The binder covered a target surface made of a short, largely hydrophobic helix, a proline-containing loop and adjoining strands bearing arginines. That surface belongs to a sequence from DNA-directed RNA polymerase subunit beta of Nocardia terpenica.

Target sequence: MKTSRRRQRVGDIVERARFYRSVCGLPCRADANSGRIVLQAGDIGAVTLPMSLGEQVHERLTAAGAAGPVIGHDTDRWTLLTRPHGYGGDIVLAAELNAFNVQLVPPGATVLLPSTLDDPSGRIRWVAPPRDDFRPAMDAVLDTLDYVLDVRRDRMRLAYHSHL

Starting minibinder, 73 residues: NSSEEEIKRIIEAYQRVRQIAKELSEAIDAFLEENEDNFTDEEQDQLDFLINMYDNYTILAEMMEKYLESVQQ

Here is the predicted structure of the unmutated complex.
Amino acid sequence: MKTSRRRQRVGDIVERARFYRSVCGLPCRADANSGRIVLQAGDIGAVTLPMSLGEQVHERLTAAGAAGPVIGHDTDRWTLLTRPHGYGGDIVLAAELNAFNVQLVPPGATVLLPSTLDDPSGRIRWVAPPRDDFRPAMDAVLDTLDYVLDVRRDRMRLAYHSHL
Amino acid sequence: NSSEEEIKRIIEAYQRVRQIAKELSEAIDAFLEENEDNFTDEEQDQLDFLINMYDNYTILAEMMEKYLESVQQ
């Protein structure tokens, strides 16, 4: 009984991982030991950031027709998936992004994919599920992030001057 | 505003990353103590997320440390 339920769950995870690979172009694998679906950074790009910042970046990418899949991890952080990129060893960039609580997922690290497409109650869930193999370049994500951060900075300057 | 300013920013980022990893480790310990090994699917997701984040920040910290060692001798 418990063994049968475990086999069914592993089978479901394997089937889901196959869907992500074949339809969504996500080169992931099912990990039978953990029951998770995992990607290696390097095979895909990923950036983790605060939800409020991620919402603004995702909204602008969506308006430009360039939005990719978005994973939610809890109530306040998102991971945006991108195409592979060459920034993985750029410590200067990593440090600059860290000041805004933004992390490029480093080489050798893993990204956890949701085990289902339609369960919004999971702590690892799709905020924007993959439907095809499209993902933006990391440059597009970072350029959008720079714009969003500049807009936030300008709003703070205007608010400060209005009090003077 | 070249390598010295950049090194200073990287040291600050390294310290932040180390602190975040420490906080994640403490959160994992607190989670395990509170839940007594009887995990719902939601609780398992949270634990897996915390461990994944801890591992990722640890890798980042190691990369920053190696970079700082290479430039500071």
């Amino acid at each position: 009984m418990k063994t049968s339920r475990r086999r069914q769950r592993v089978g479901d995870i394997v089937e889901r991982a196959r869907f992500y690979r074949s339809v969504c172009g996500l080169p992931c694998r099912a990990d039978a030991n953990s029951g998770r679906i995992v990607l290696q950074a390097g095979d895909i790009g990923a950036v983790t950031l605060p939800m409020s910042l991620g919402e603004q970046v995702h909204e602008r990418l969506t308006a430009a027709g360039a939005a990719g899949p978005v994973i939610g991890h809890d109530t306040d952080r998102w991971t945006l998936l991108t195409r592979p990129h060459g920034y993985g060893g750029d410590i200067v960039l990593a440090a600059e992004l860290n000041a805004f609580n933004v992390q490029l997922v480093p080489p050798g690290a893993t990204v956890l994919l949701p085990s289902t497409l339609d369960d919004p109650s999971g702590r690892i869930r799709w905020v924007a599920p993959p439907r095809d193999d499209f993902r933006p370049a990391m440059d597009a994500v970072l350029d959008t992030l720079d714009y969003v951060l500049d807009v936030r900075r300008d709003r703070m300057r205007l608010a400060y001057h209005s009090h003077l | 505003n070249s390598s010295e300013e950049e090194i200073k920013r990287i040291i600050e980022a390294y310290q932040r990353v180390r602190q975040i990893a420490k906080e994640l480790s403490e959160a994992i310990d607190a989670f395990l103590e509170e839940n007594e090994d009887n995990f719902t699917d939601e609780e398992q997701d949270q634990l897996d997320f915390l461990i994944n984040m801890y591992d990722n920040y640890t890798i980042l910290a190691e990369m920053m440390e190696k970079y700082l060692e290479s430039v500071q001798q």

All structures and outcomes here were computed, and none was measured in an experiment.

Initially, the binder's first helix lay against target Ile91, Val92, Ala95 and Asn98. Its second helix ran from target Arg36 and Arg123, past His73 and Thr110, to Pro106 and Ile91. Each variant was built on the best binder so far, the template, and compared with it.

According to the prediction, p.Met53Gln, p.Leu60Phe and p.Ala61Val together made the binder worse at holding the target. In the second helix, Phe60 settled against target Ala94 and Asn98 where leucine had made only glancing contact, while Gln53 and Val61 found no steady partner. Elsewhere, binder Glu42 lost its salt bridge to target Arg123 and Tyr57 its hydrogen bond to target Gln103, which may have outweighed the new packing.

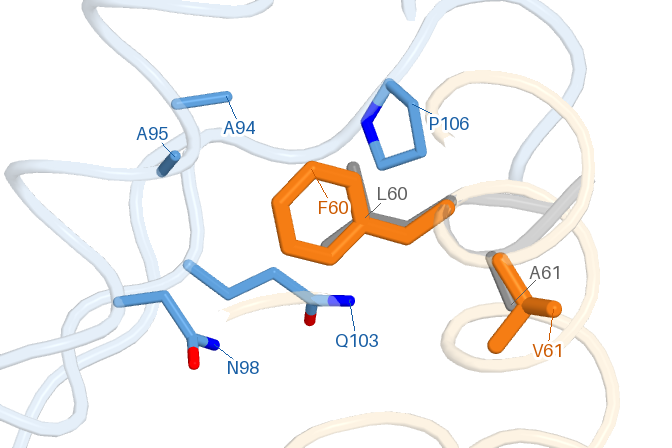
Substitutions p.Leu60Phe and p.Ala61Val near target Ala94 and Asn98, with old side chains gray, new ones orange and target residues blue. Each close-up shows one of several predicted models, with close polar atoms joined by dashes; the text follows the consensus of the predictions, so the two can differ.

Combining p.Arg16Gln, p.Asp45Gln and p.Tyr67Ile appeared highly detrimental to predicted binding. The original residues had supplied a hydrogen bond to target Asn98, a salt bridge to Arg36 and packing against Ile91, respectively. The variant could not be placed reliably, perhaps because both ends of the interface were disturbed at once.

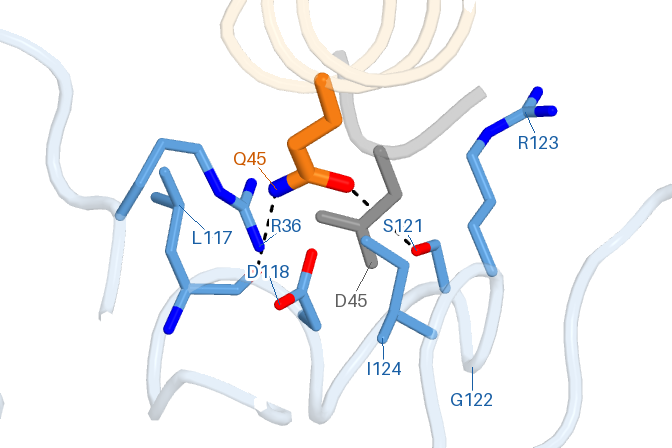
The p.Asp45Gln site with target Arg36, Asp118 and Arg123.

For the variant with p.Arg9Val, p.Met64Lys and p.Tyr67Phe, modelled binding deteriorated sharply. Binder Arg9 had only grazed the target, but Met64 had rested on target Ile91 and Ala94, and Tyr67 on Ile91. No dependable arrangement emerged. Burying a charged lysine against that nonpolar patch is a plausible cost.

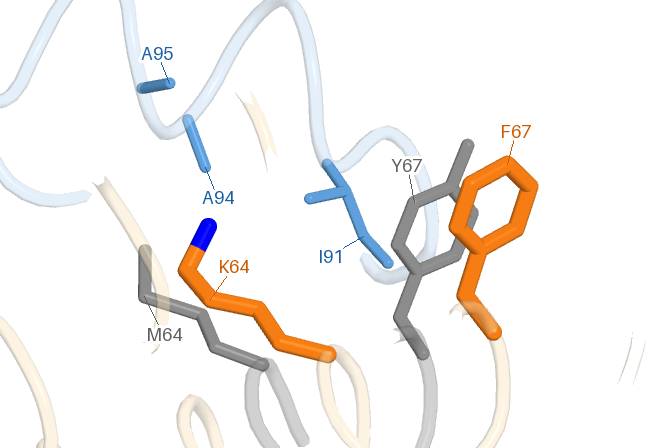
The p.Met64Lys and p.Tyr67Phe sites with target Ile91, Ala94 and Ala95.

With p.Phe49Leu, p.Leu60Pro and p.Tyr67Phe, predicted binding was far weaker than the template's. The binder gave up the aromatic ring that had met target His73, and its position became uncertain. Proline lacks a backbone amide hydrogen and may have disrupted the second helix, though its effect was not isolated.

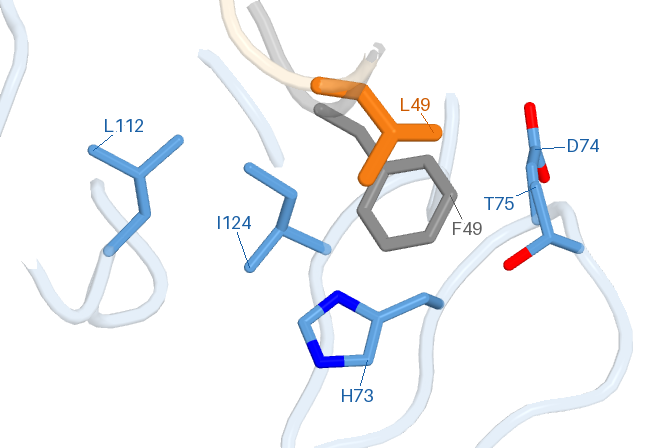
The p.Phe49Leu site with target His73, Leu112 and Ile124.

The prediction had p.Glu6Asp, p.Asp45Phe and p.Gln46Leu making the binder much worse at holding the target. Asp6 still touched target Val92. Phe45 lay against target Arg36, Arg123 and Ile124 but could not reproduce aspartate's salt bridge to Arg36, and Leu46 lost glutamine's contact with target Arg123. Hydrophobic bulk seemed a poor replacement for polar groups beside these arginines.

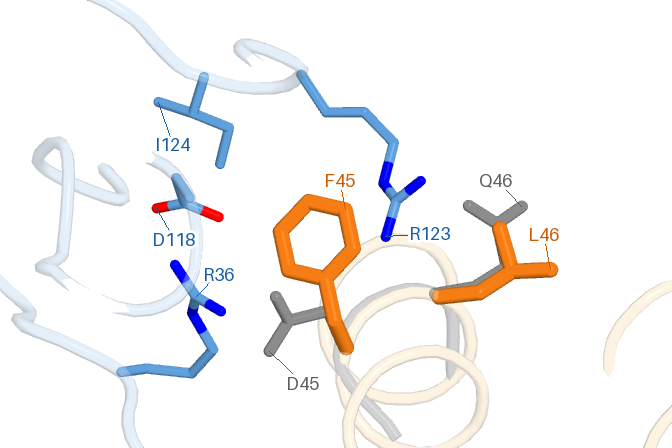
Substitutions p.Asp45Phe and p.Gln46Leu near target Arg36 and Arg123, with the old binder laid onto the new pose.

Together, p.Glu42Asp, p.Asp48Thr and p.Phe49Gln appeared detrimental to computed binding. Asp42 kept the salt bridge to target Arg123, but the binder's neutral Thr48 merely touched target Arg36. Gln49 left target His73 for Arg123 and Ile124, and binder Asn52 lost a hydrogen bond to target Thr110. Losing charge pairing, aromatic packing or both could explain the decline.

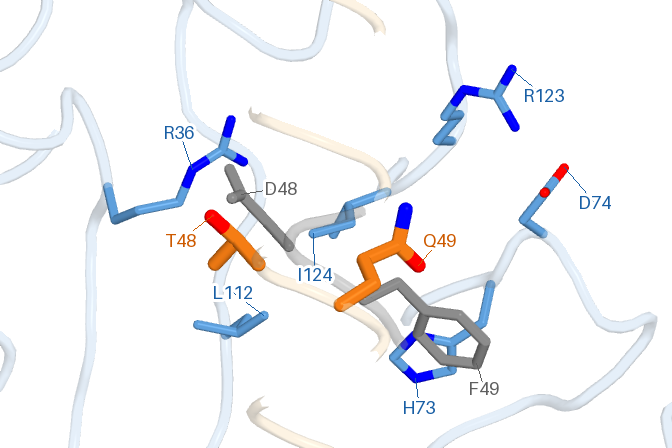
Substitutions p.Phe49Gln and p.Asp48Thr near target Arg36, His73 and Arg123.

For p.Arg16Lys with p.Gln46Met and p.Met64Gln, binding was predicted to deteriorate greatly. The replaced residues had engaged target Asn98, Arg123 and the Ile91 patch, respectively. Glutamine may be too polar for that patch, but without a trustworthy model of the complex the cause stayed open.

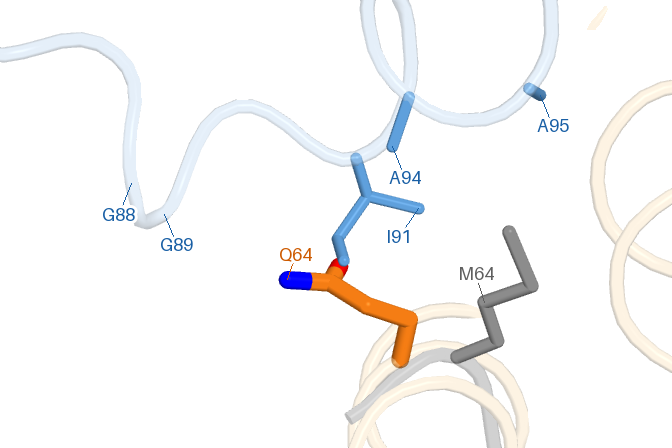
Substitution p.Met64Gln near target Ile91 and Ala94, with the variant laid onto the earlier design's pose.

The variant carrying p.Ile10Met, p.Asp45Gln and p.Asn52Trp had much weaker computed binding than the template. Binder Ile10 had sat on the target helix, Asp45 had paired with target Arg36, and Asn52 had hydrogen-bonded to target Thr110, including its backbone. The new contacts could not be read with confidence, but tryptophan would probably struggle to fit a small amide's site.

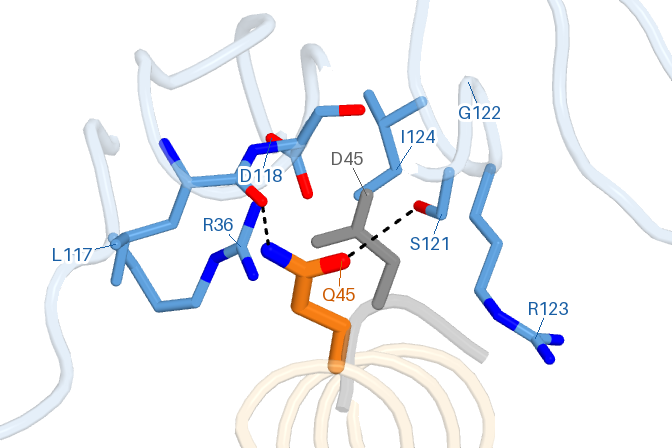
The p.Asp45Gln site with target Arg36, Arg123 and Ile124.

According to the prediction, p.Glu6Asp, p.Phe49Trp and p.Met53Gln made the binder better at holding the target. Asp6 stayed on target Val92, Trp49 stayed on target His73, and position 53 exchanged a faint contact with target Arg77 for one with Gln103. The larger indole may have covered the histidine better. The contacts did not clearly explain the gain, however, and some disappeared, including binder Glu42's salt bridge. This variant became the template.

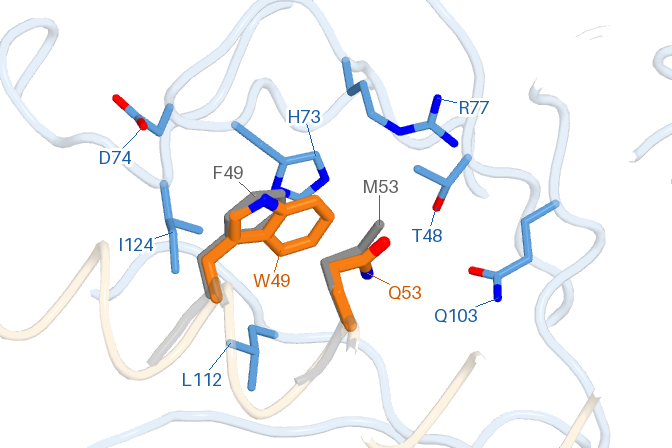
Substitutions p.Phe49Trp and p.Met53Gln near target His73, Arg77 and Gln103.

The set p.Met64Ala, p.Tyr67Phe and p.Ser70Ala appeared harmful to modelled binding. Met64 had covered target Ala94 and Ala95, whereas Ala64 touched Ile91. Phe67 lost tyrosine's hold on target Ile91, and position 70 still had no steady partner. The binder shifted, its Ala13 moving from target Ala95 to Ile91 and Val92, possibly to fill the space methionine had vacated.

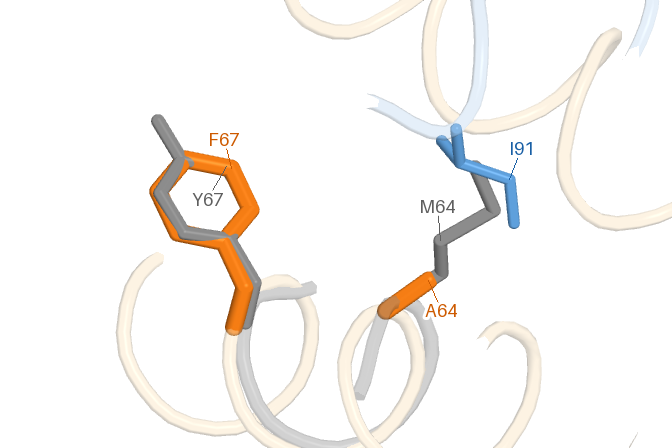
Substitutions p.Met64Ala and p.Tyr67Phe near target Ile91, with the old binder laid onto the new pose.

For p.Ile10Val, p.Asn52Thr and p.Leu60Phe, predicted binding persisted about unchanged. Val10 kept target Val92 and traded Ile91 for Ala95. Thr52 touched target Thr110 and Leu112 without asparagine's hydrogen bonds, while Phe60 added packing against target Ile91, Ala94 and Asn98. Gains and losses may have cancelled, and the template was retained.

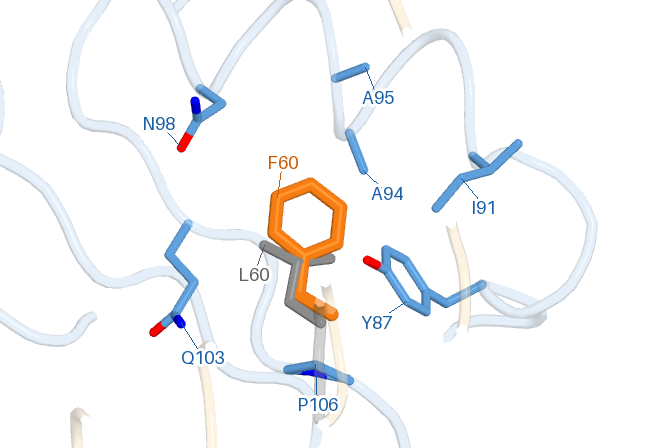
Substitution p.Leu60Phe near target Ile91, Ala94 and Asn98.

With p.Arg9Lys, p.Ile10Val and p.Ile20Leu, all in the first helix, computed binding was stronger than the template's. Lys9 preserved the salt bridge that arginine made in the template to target Glu96 and also packed against that residue. Val10 kept target Ile91 and Val92, and Leu20 newly brushed target Asn98. Binder Met64 regained target Ile91 and Tyr67 reached target Val92, suggesting a snugger fit around the target helix. These substitutions were carried forward in the new template.

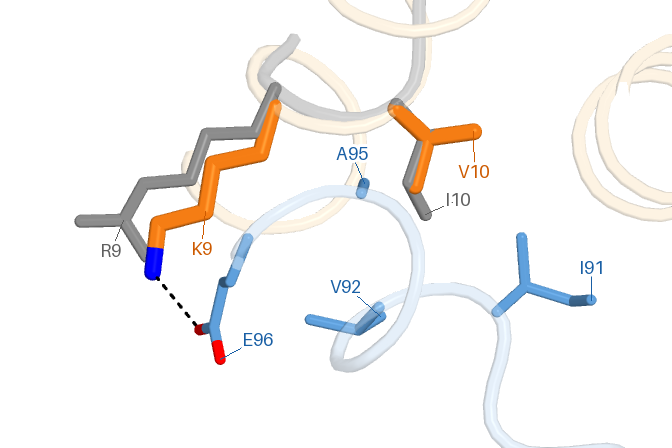
Substitutions p.Ile10Val and p.Arg9Lys near target Ile91, Val92 and Glu96.

In the prediction, p.Thr58Gly, p.Leu60Phe and p.Met63Arg left the binder far worse at holding the target. Arg63 hydrogen-bonded to the backbone of target Gly88 but lost methionine's contact with Pro107, and Phe60 only skimmed target Pro106. Binder Asp45 lost its contacts with target Ile124 and the Arg123 backbone. Position 58 had no steady target contact either way, so glycine may have acted by destabilizing the helix.

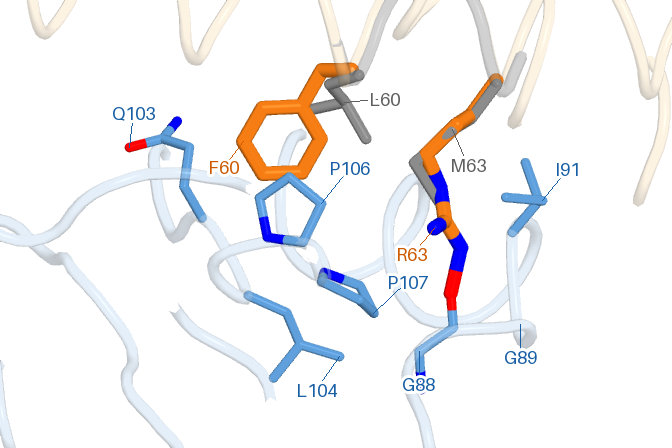
Substitutions p.Met63Arg and p.Leu60Phe near target Gly88, Ile91 and Pro106.

Introducing p.Leu47Tyr, p.Leu60Phe and p.Met63Arg appeared detrimental to predicted binding. Tyr47, like leucine, made no lasting target contact. Phe60 met target Ala94 and Asn98, and Arg63 again reached target Gly88, this time giving up Pro106. Binder Asp45 lost the same contacts and sat near the like-charged target Asp118, a possible penalty.

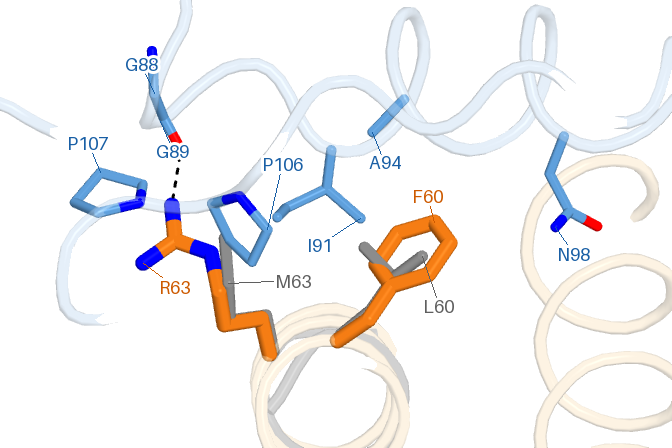
Substitutions p.Met63Arg and p.Leu60Phe near target Gly88, Asn98 and Pro107.

For p.Lys9Glu, p.Arg16His and p.Met63Tyr, modelled binding deteriorated. His16 kept the hydrogen bond to target Asn98, and Tyr63 added contact with target Tyr87 and a hydrogen bond to the Pro107 backbone. Glu9, however, replaced the salt bridge to target Glu96 with neighboring negative charges. That reversal, along with loosening around binder Asp45, probably outweighed the additions.

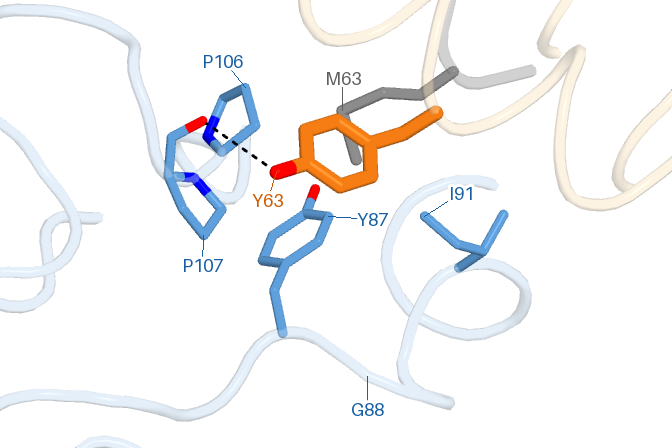
Substitution p.Met63Tyr near target Tyr87, Ile91 and Pro107.

The variant with p.Glu42Ser, p.Gln46Glu and p.Met63Arg had predicted binding on par with the template's. The salt bridge to target Arg123 passed from binder position 42 to Glu46, a helical turn away, which may have compensated. Arg63 touched target Pro107 and hydrogen-bonded to its backbone but left Ile91 and Pro106. These substitutions were not kept.

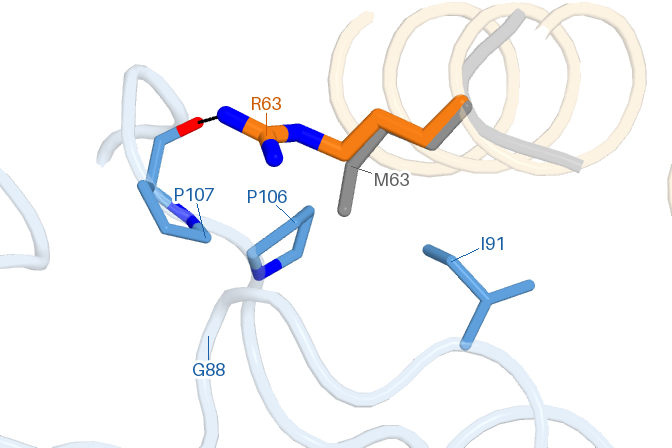
Substitution p.Met63Arg near target Ile91, Pro106 and Pro107.

The best design overall, predicted to bind better than the start, combined p.Glu6Asp, p.Arg9Lys, p.Ile10Val, p.Ile20Leu, p.Phe49Trp and p.Met53Gln.

Final sequence: NSSEEDIKKVIEAYQRVRQLAKELSEAIDAFLEENEDNFTDEEQDQLDWLINQYDNYTILAEMMEKYLESVQQ

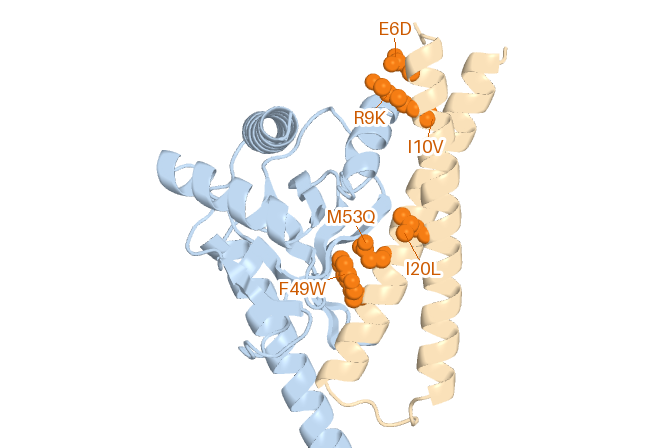
The final complex, with the target pale blue, the binder pale orange and side chains that differ from the start as orange spheres.

Because substitutions always came in groups, preferences at single positions remain inferences. The predictions favored nonpolar packing from binder Val10, Ala13, Met63, Met64 and Tyr67 over the target helix and proline loop, flanked by a positive residue at 9 for target Glu96 and a hydrogen-bonding one at 16 for target Asn98. Along the strands, they favored a large aromatic at binder 49 against target His73, a small polar residue at 52 beside target Thr110, acids at 45 and 48 for target Arg36, and an acid at 42 or 46 for target Arg123. Binder Phe60 and Arg63 could make new contacts but never featured in an improvement. The predictions disfavored variants that removed the binder's Asp45, made position 9 negative, put a polar or tiny residue at 64, or introduced proline or glycine into the second helix.